Designing a nanobody against Xylaria Ten1

The target was the CST complex subunit Ten1 from Xylaria.

Target sequence: MSNGPLPSERTLLSALCKKQIGDKVRFLGCVTDYSTHSGQITLKHRCPKEDGDIEALVDVNLLLKSLKSEQTDLGQWIHVIGYITFLNRTSSSSKITPRVGVQALVLWIARDLDLGTYEKSMLADAN

Starting nanobody, numbered sequentially along the chain: QVQLQESGGGLVQPGGSLRLSCAASGTIFRYVGLGWYRQAPGKERELVASIITDRITQYAESVEGRFTISRDNVKNTLYLQMNSLKPEDTAMYYCRDFADDSWGQGTQVTVSS

Computed backbone of the complex, before any changes:
Amino acid sequence: MSNGPLPSERTLLSALCKKQIGDKVRFLGCVTDYSTHSGQITLKHRCPKEDGDIEALVDVNLLLKSLKSEQTDLGQWIHVIGYITFLNRTSSSSKITPRVGVQALVLWIARDLDLGTYEKSMLADAN
Amino acid sequence: QVQLQESGGGLVQPGGSLRLSCAASGTIFRYVGLGWYRQAPGKERELVASIITDRITQYAESVEGRFTISRDNVKNTLYLQMNSLKPEDTAMYYCRDFADDSWGQGTQVTVSS
Repeated sequence: MSNGPLPSERTLLSALCKKQIGDKVRFLGCVTDYSTHSGQITLKHRCPKEDGDIEALVDVNLLLKSLKSEQTDLGQWIHVIGYITFLNRTSSSSKITPRVGVQALVLWIARDLDLGTYEKSMLADAN
Repeated sequence: QVQLQESGGGLVQPGGSLRLSCAASGTIFRYVGLGWYRQAPGKERELVASIITDRITQYAESVEGRFTISRDNVKNTLYLQMNSLKPEDTAMYYCRDFADDSWGQGTQVTVSS
């Protein structure tokens, strides 16, 4: 069991589409866009051997007072803990990239990140 | 995608109450996290309240204890009950699902003596 009564589930970003709305998740992603207009950060993490390409749209509007500019820089790797707010899994054969919404509760920079080690750890835990 | 329309704004005295409504077209209401946002003149838009499930709600510190977000899945309507209104609550209020990149016209709330 993880930490405390309502723990976040450590989840690969690519697997967020398999969660349910309201699930509390913890995942890692790379900033590919930040919209100050909407207060949303777009995160991606294409794990090797995973099918498809999904985006996490992370709402940070509750965190704006504490958000630092380096946390939203394009190319930055950040950890997010938050609740799944929407799942956009269905598409009628369109080329629309699946998107999963997350309302962020906590966000921090992944310092000293080794993606290979992270990915191996996450895939081993999924077994 | 859900189409959302705000209503219920108006002029009210400090300490008063208003209930904002957000009517949704379609039937996917239960599968989408929803939020109320507001924007005062010269300020950035901020999230006021969100409801992800009937049991998971979040509020901005400035409105906690005074505002209540709720939804009625039979009427496909999102509500914001606003009590103990203050002049700093004056703003244009918008409802929005978290998947939507666009903003509607909103509904104006004005709190003045």

Every structure and binding effect described here was predicted by computation, not measured.

1. The first candidate carried A99->W in the binder's CDR3, and its predicted binding was weaker than the starting design's. Neither nanobody could be placed on the target with confidence, so contacts could not explain the difference. The starting design remained the reference, the best design so far.

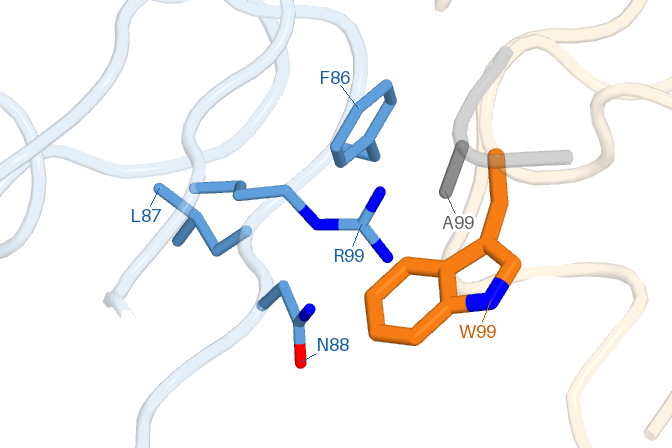
A99->W near target F86, L87, N88 and R99, with the old side chain in gray, the new one in orange and target residues in blue. Each close-up shows one of several predicted models, with close polar atoms joined by dashes; the text counts only contacts that most of the models share.

2. Q58->L, in CDR2, gave stronger predicted binding. The placement had been uncertain with glutamine, but the leucine now settled against target L62, Y83, Q103 and L105. This patch is largely hydrophobic, and a nonpolar side chain probably suited it better than an amide, which is costly to bury without hydrogen-bond partners. This candidate became the reference.

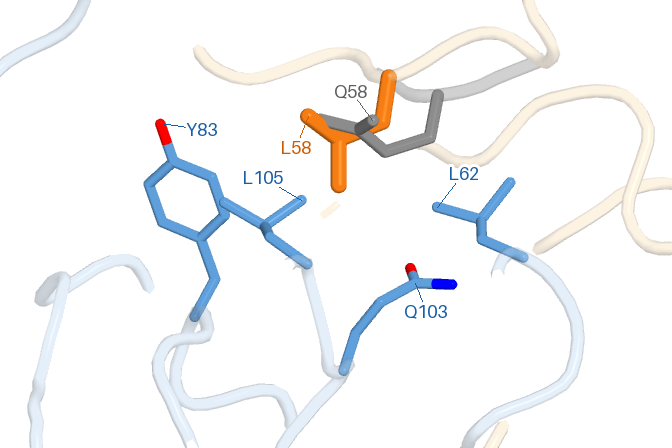
Q58->L with target L62, Y83, Q103 and L105.

3. With D101->G in CDR3, predicted binding weakened. The aspartate had only grazed target S38 and Q40, and the glycine made no consistent contact. Elsewhere, binder S50 lost its hydrogen bond to target Q103. Since the side chain had been doing so little, the cost may have come from glycine loosening the loop. The reference kept D101.

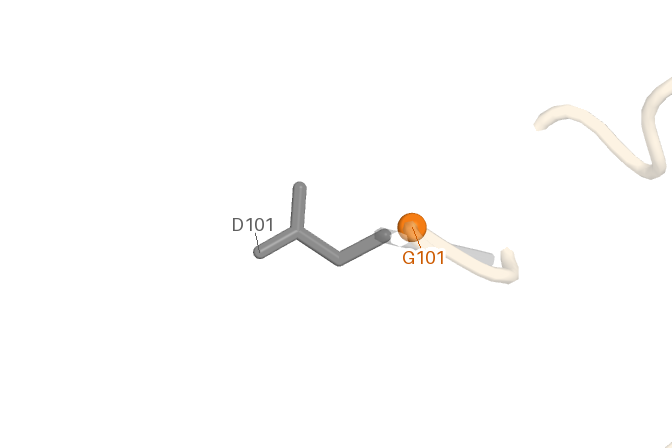
D101->G, with the old binder laid onto the new pose and no target residue near enough to be drawn.

4. The CDR1 swap G33->R made predicted binding much weaker. The glycine's backbone had been hydrogen-bonded to the backbone of target T85, which lies in a strand, whereas with arginine the nanobody had no reliable placement. Such a close approach probably left no room for a long, charged side chain. The swap was dropped.

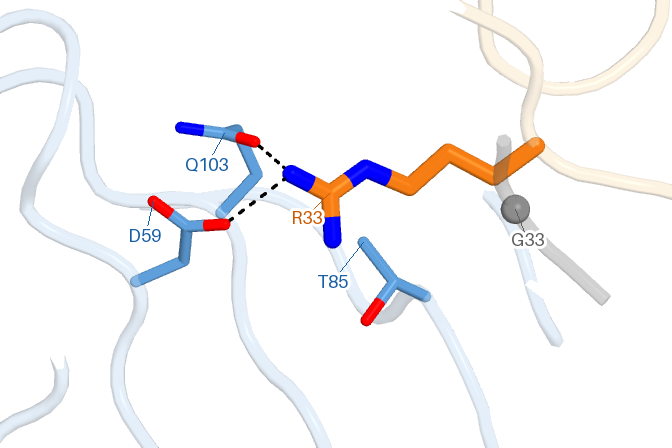
G33->R with target D59, T85 and Q103.

5. G33->A, at the same CDR1 position, made predicted binding much stronger. In place of the glycine's backbone hydrogen bond, the alanine made a packing contact with target T85. A methyl group was apparently small enough to fill a space that arginine could not fit, and alanine may also have steadied the backbone. The new reference carried Q58->L + G33->A.

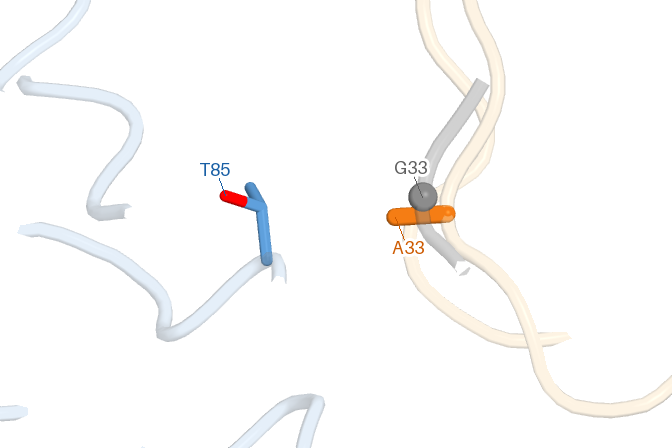
G33->A with target T85.

6. For R55->P in CDR2, predicted binding came out weaker. Neither residue touched the target consistently, and binder T53 actually gained a contact with target I21, so the contacts did not account for the result. Proline restricts backbone geometry and may have strained the loop. R55 was retained.

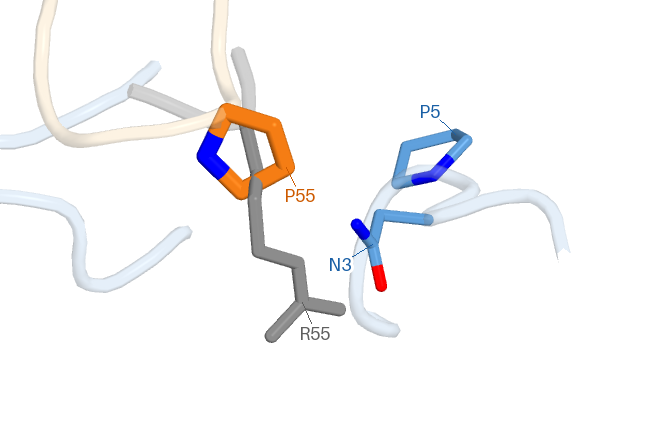
R55->P with target N3 and P5.

7. The next candidate, A33->L in CDR1, had much weaker predicted binding. The alanine had rested against target T85, but with leucine no dependable pose was found. Leucine is uncharged, so its resemblance to the arginine result pointed to size as the likely problem. Alanine stayed in the reference.

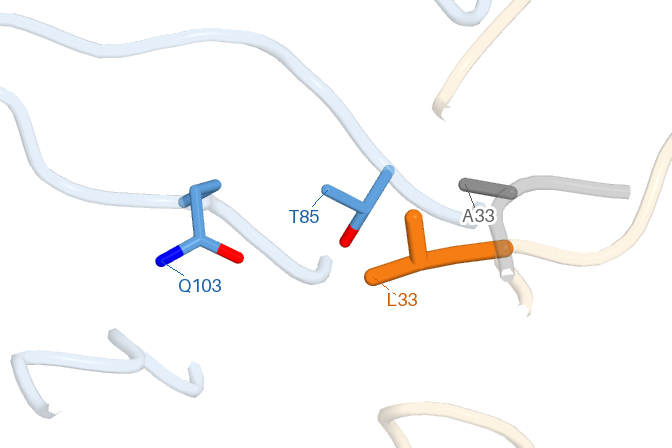
A33->L with target T85 and Q103.

8. Predicted binding was stronger with F98->Y in CDR3. The phenylalanine had leaned on target T85. The tyrosine kept that contact, reached target D59 and Q103 as well, and hydrogen-bonded to Q103. Binder S50 gave up its own bond to Q103, while binder Y37 gained contact with target N61 and binder T53 with target I21. The added hydroxyl seemed to suit the polar residues around the ring. The reference became Q58->L + G33->A + F98->Y.

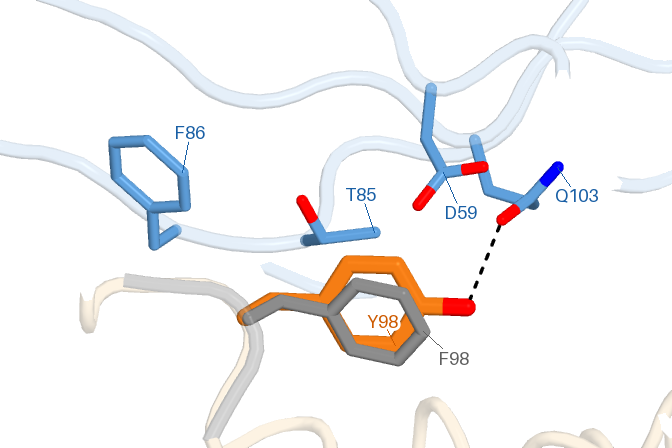
F98->Y with target D59, T85, F86 and Q103.

9. Y59->M, in the binder's CDR2, left predicted binding about the same. Both tyrosine and methionine merely brushed target L62. Although it neighboured binder L58, this position appeared to contribute little to the interface, so an aromatic ring and a flexible chain served about equally. The reference did not change.

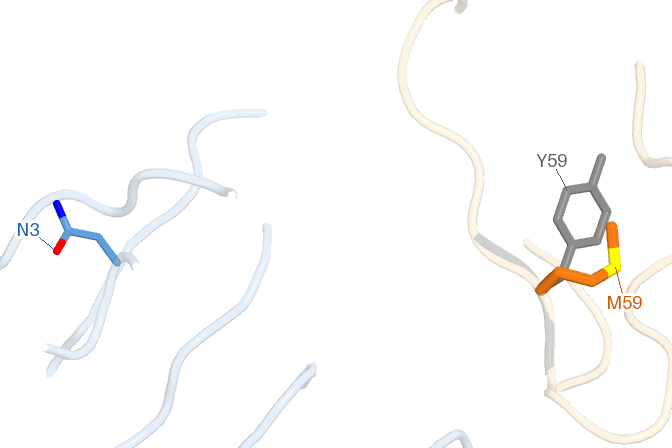
Y59->M with target N3.

10. After S50->A in CDR2, predicted binding was essentially unchanged. The serine had been in only faint contact with target Q103, and the alanine had no lasting contact. With binder Y98 now supplying the hydrogen bond to Q103, the serine hydroxyl was probably dispensable. The swap was not carried forward.

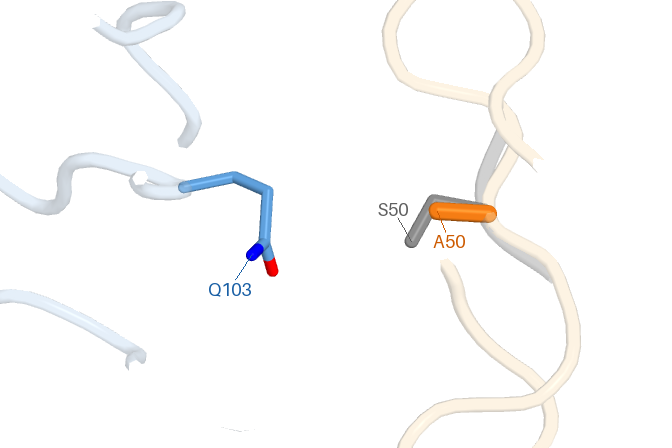
S50->A with target Q103.

11. Y98->L in CDR3 led to weaker predicted binding. The leucine still lay against target T85, but the tyrosine's contacts with target D59 and Q103 were gone, including the hydrogen bond. Binder Y37 also lost target N61, while binder I52 gained T85. A shorter, purely nonpolar side chain seemed able to do only part of the tyrosine's job, and Y98 was kept.

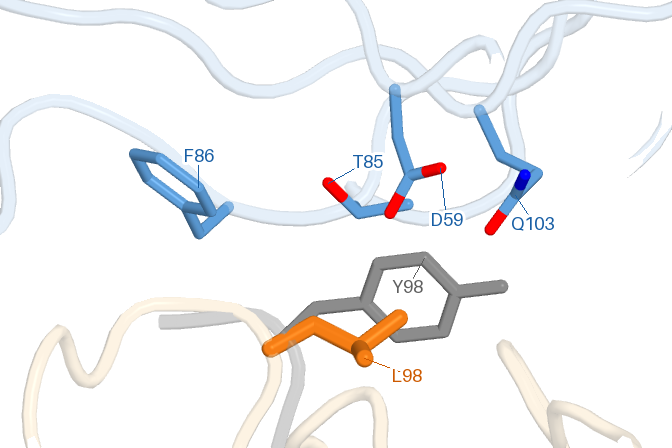
Y98->L with target D59, T85, F86 and Q103.

12. When the swap at this CDR3 position was Y98->G, predicted binding was much weaker. The glycine only skimmed target Q40 and F86, keeping none of the tyrosine's contacts with target D59, T85 and Q103. A new contact between binder A99 and target R89 did not compensate. The larger loss than with leucine suggested that covering T85 mattered, although extra loop flexibility may have contributed. The reference stood.

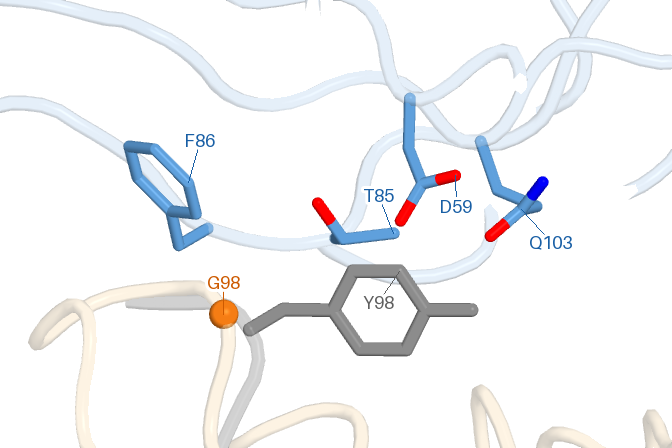
Y98->G with target D59, T85, F86 and Q103.

13. D101->A in CDR3 made little difference to predicted binding. In the current reference the aspartate formed a salt bridge with target R99, whereas the alanine had no persistent contact. The bridge therefore seemed to be worth little, as is common for ion pairs exposed to water. This fitted the idea that glycine had been costly here because of flexibility, though it was tested on an earlier reference. D101 stayed.

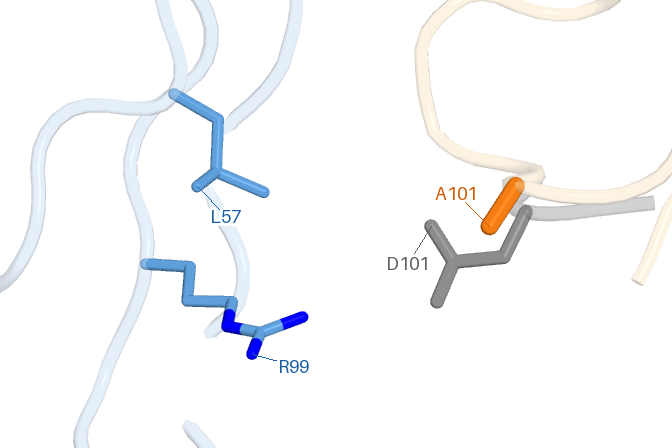
D101->A with target L57 and R99.

14. Predicted binding held roughly level with T57->V in CDR2. The threonine had no regular partner on the target, and the valine came only marginally into contact with target N3. The two side chains have nearly the same shape, and trading a hydroxyl for a methyl probably mattered little at the fringe of the interface. The reference was left as it was.

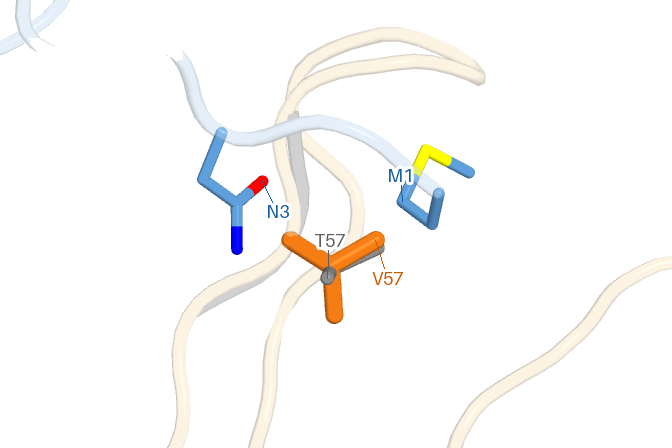
T57->V with target M1 and N3.

15. The candidate with Y98->H in CDR3 showed weaker predicted binding. Like leucine, histidine kept the contact with target T85 but lost target D59 and Q103, along with the hydrogen bond. Target R89 gained a salt bridge from binder D97 and a contact from binder A99, without making up the loss. A polar ring was apparently not enough, perhaps because histidine lacks tyrosine's reach. Y98 remained.

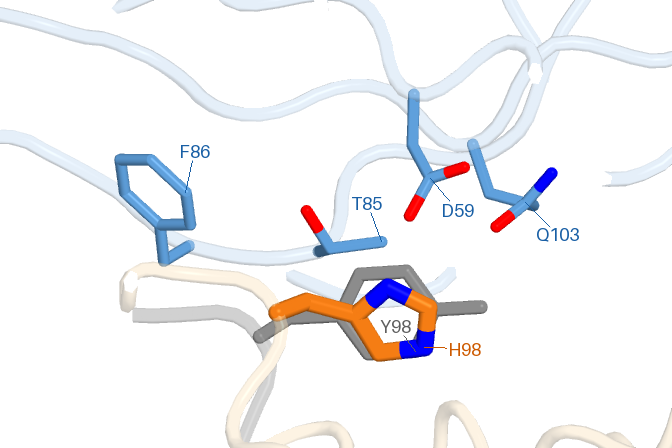
Y98->H with target D59, T85, F86 and Q103.

16. With A99->V in the binder's CDR3, predicted binding became much weaker. Alanine and valine both sat against target F86, but with valine the neighbouring binder Y98 lost its packing against target D59 and Q103. The branched side chain may have pushed the loop out of position. Tryptophan had also been unfavorable here, consistent with limited room, though that comparison lacked a reliable pose. The swap was set aside.

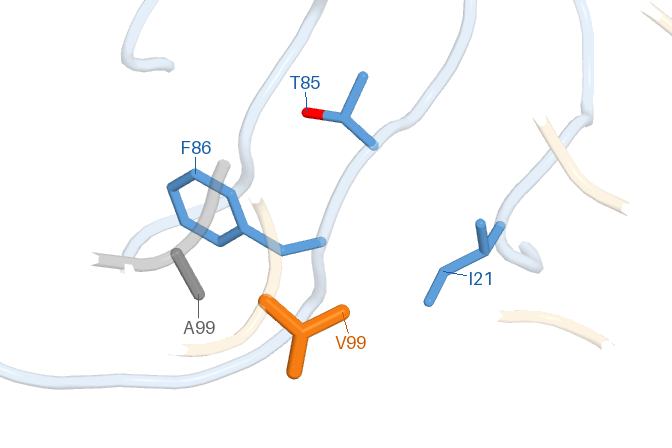
A99->V with target I21, T85 and F86.

The best design overall was the reference from candidate 8, carrying G33->A + Q58->L + F98->Y. Its predicted binding was much stronger than the starting design's, and its interface was modelled with moderate confidence.

Final sequence: QVQLQESGGGLVQPGGSLRLSCAASGTIFRYVALGWYRQAPGKERELVASIITDRITLYAESVEGRFTISRDNVKNTLYLQMNSLKPEDTAMYYCRDYADDSWGQGTQVTVSS

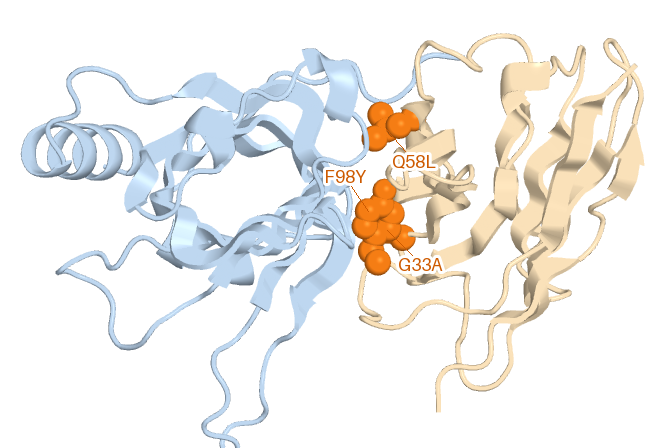
The whole final complex, with the target in pale blue, the binder in pale orange and the side chains that differ from the start as orange spheres.

The predictions favored a binder that fitted closely against the target's strands, with three positions carrying the gains. Binder position 33 did best with alanine, whose methyl group met target T85. Position 58 favored leucine over glutamine, lying against target Y83 and L105 in the final model. Position 98 did best with tyrosine, which spanned target D59, T85 and Q103 and hydrogen-bonded to Q103. Beside it, position 99 favored a small residue, alanine, against target F86.

Other contacts supported the final model but were never tested by swaps. Binder I52, T53 and I56 covered the patch formed by target I21, G22 and Y83. In the framework, binder L47 lay against target N61 and L62 and shared a backbone hydrogen bond with N61, while binder Y37 touched N61 and hydrogen-bonded to target D59. Binder R96 formed a salt bridge with that same aspartate.

Binder positions 50, 57, 59 and 101 tolerated modest swaps without a predicted gain. The predictions argued against side chains larger than alanine at binder positions 33 and 99, shorter or hydroxyl-free replacements for Y98, proline at 55 and glycine at 101. Above all, they favored hydrophobic cover near target Y83, a snug fit at T85 and a tyrosine reaching Q103.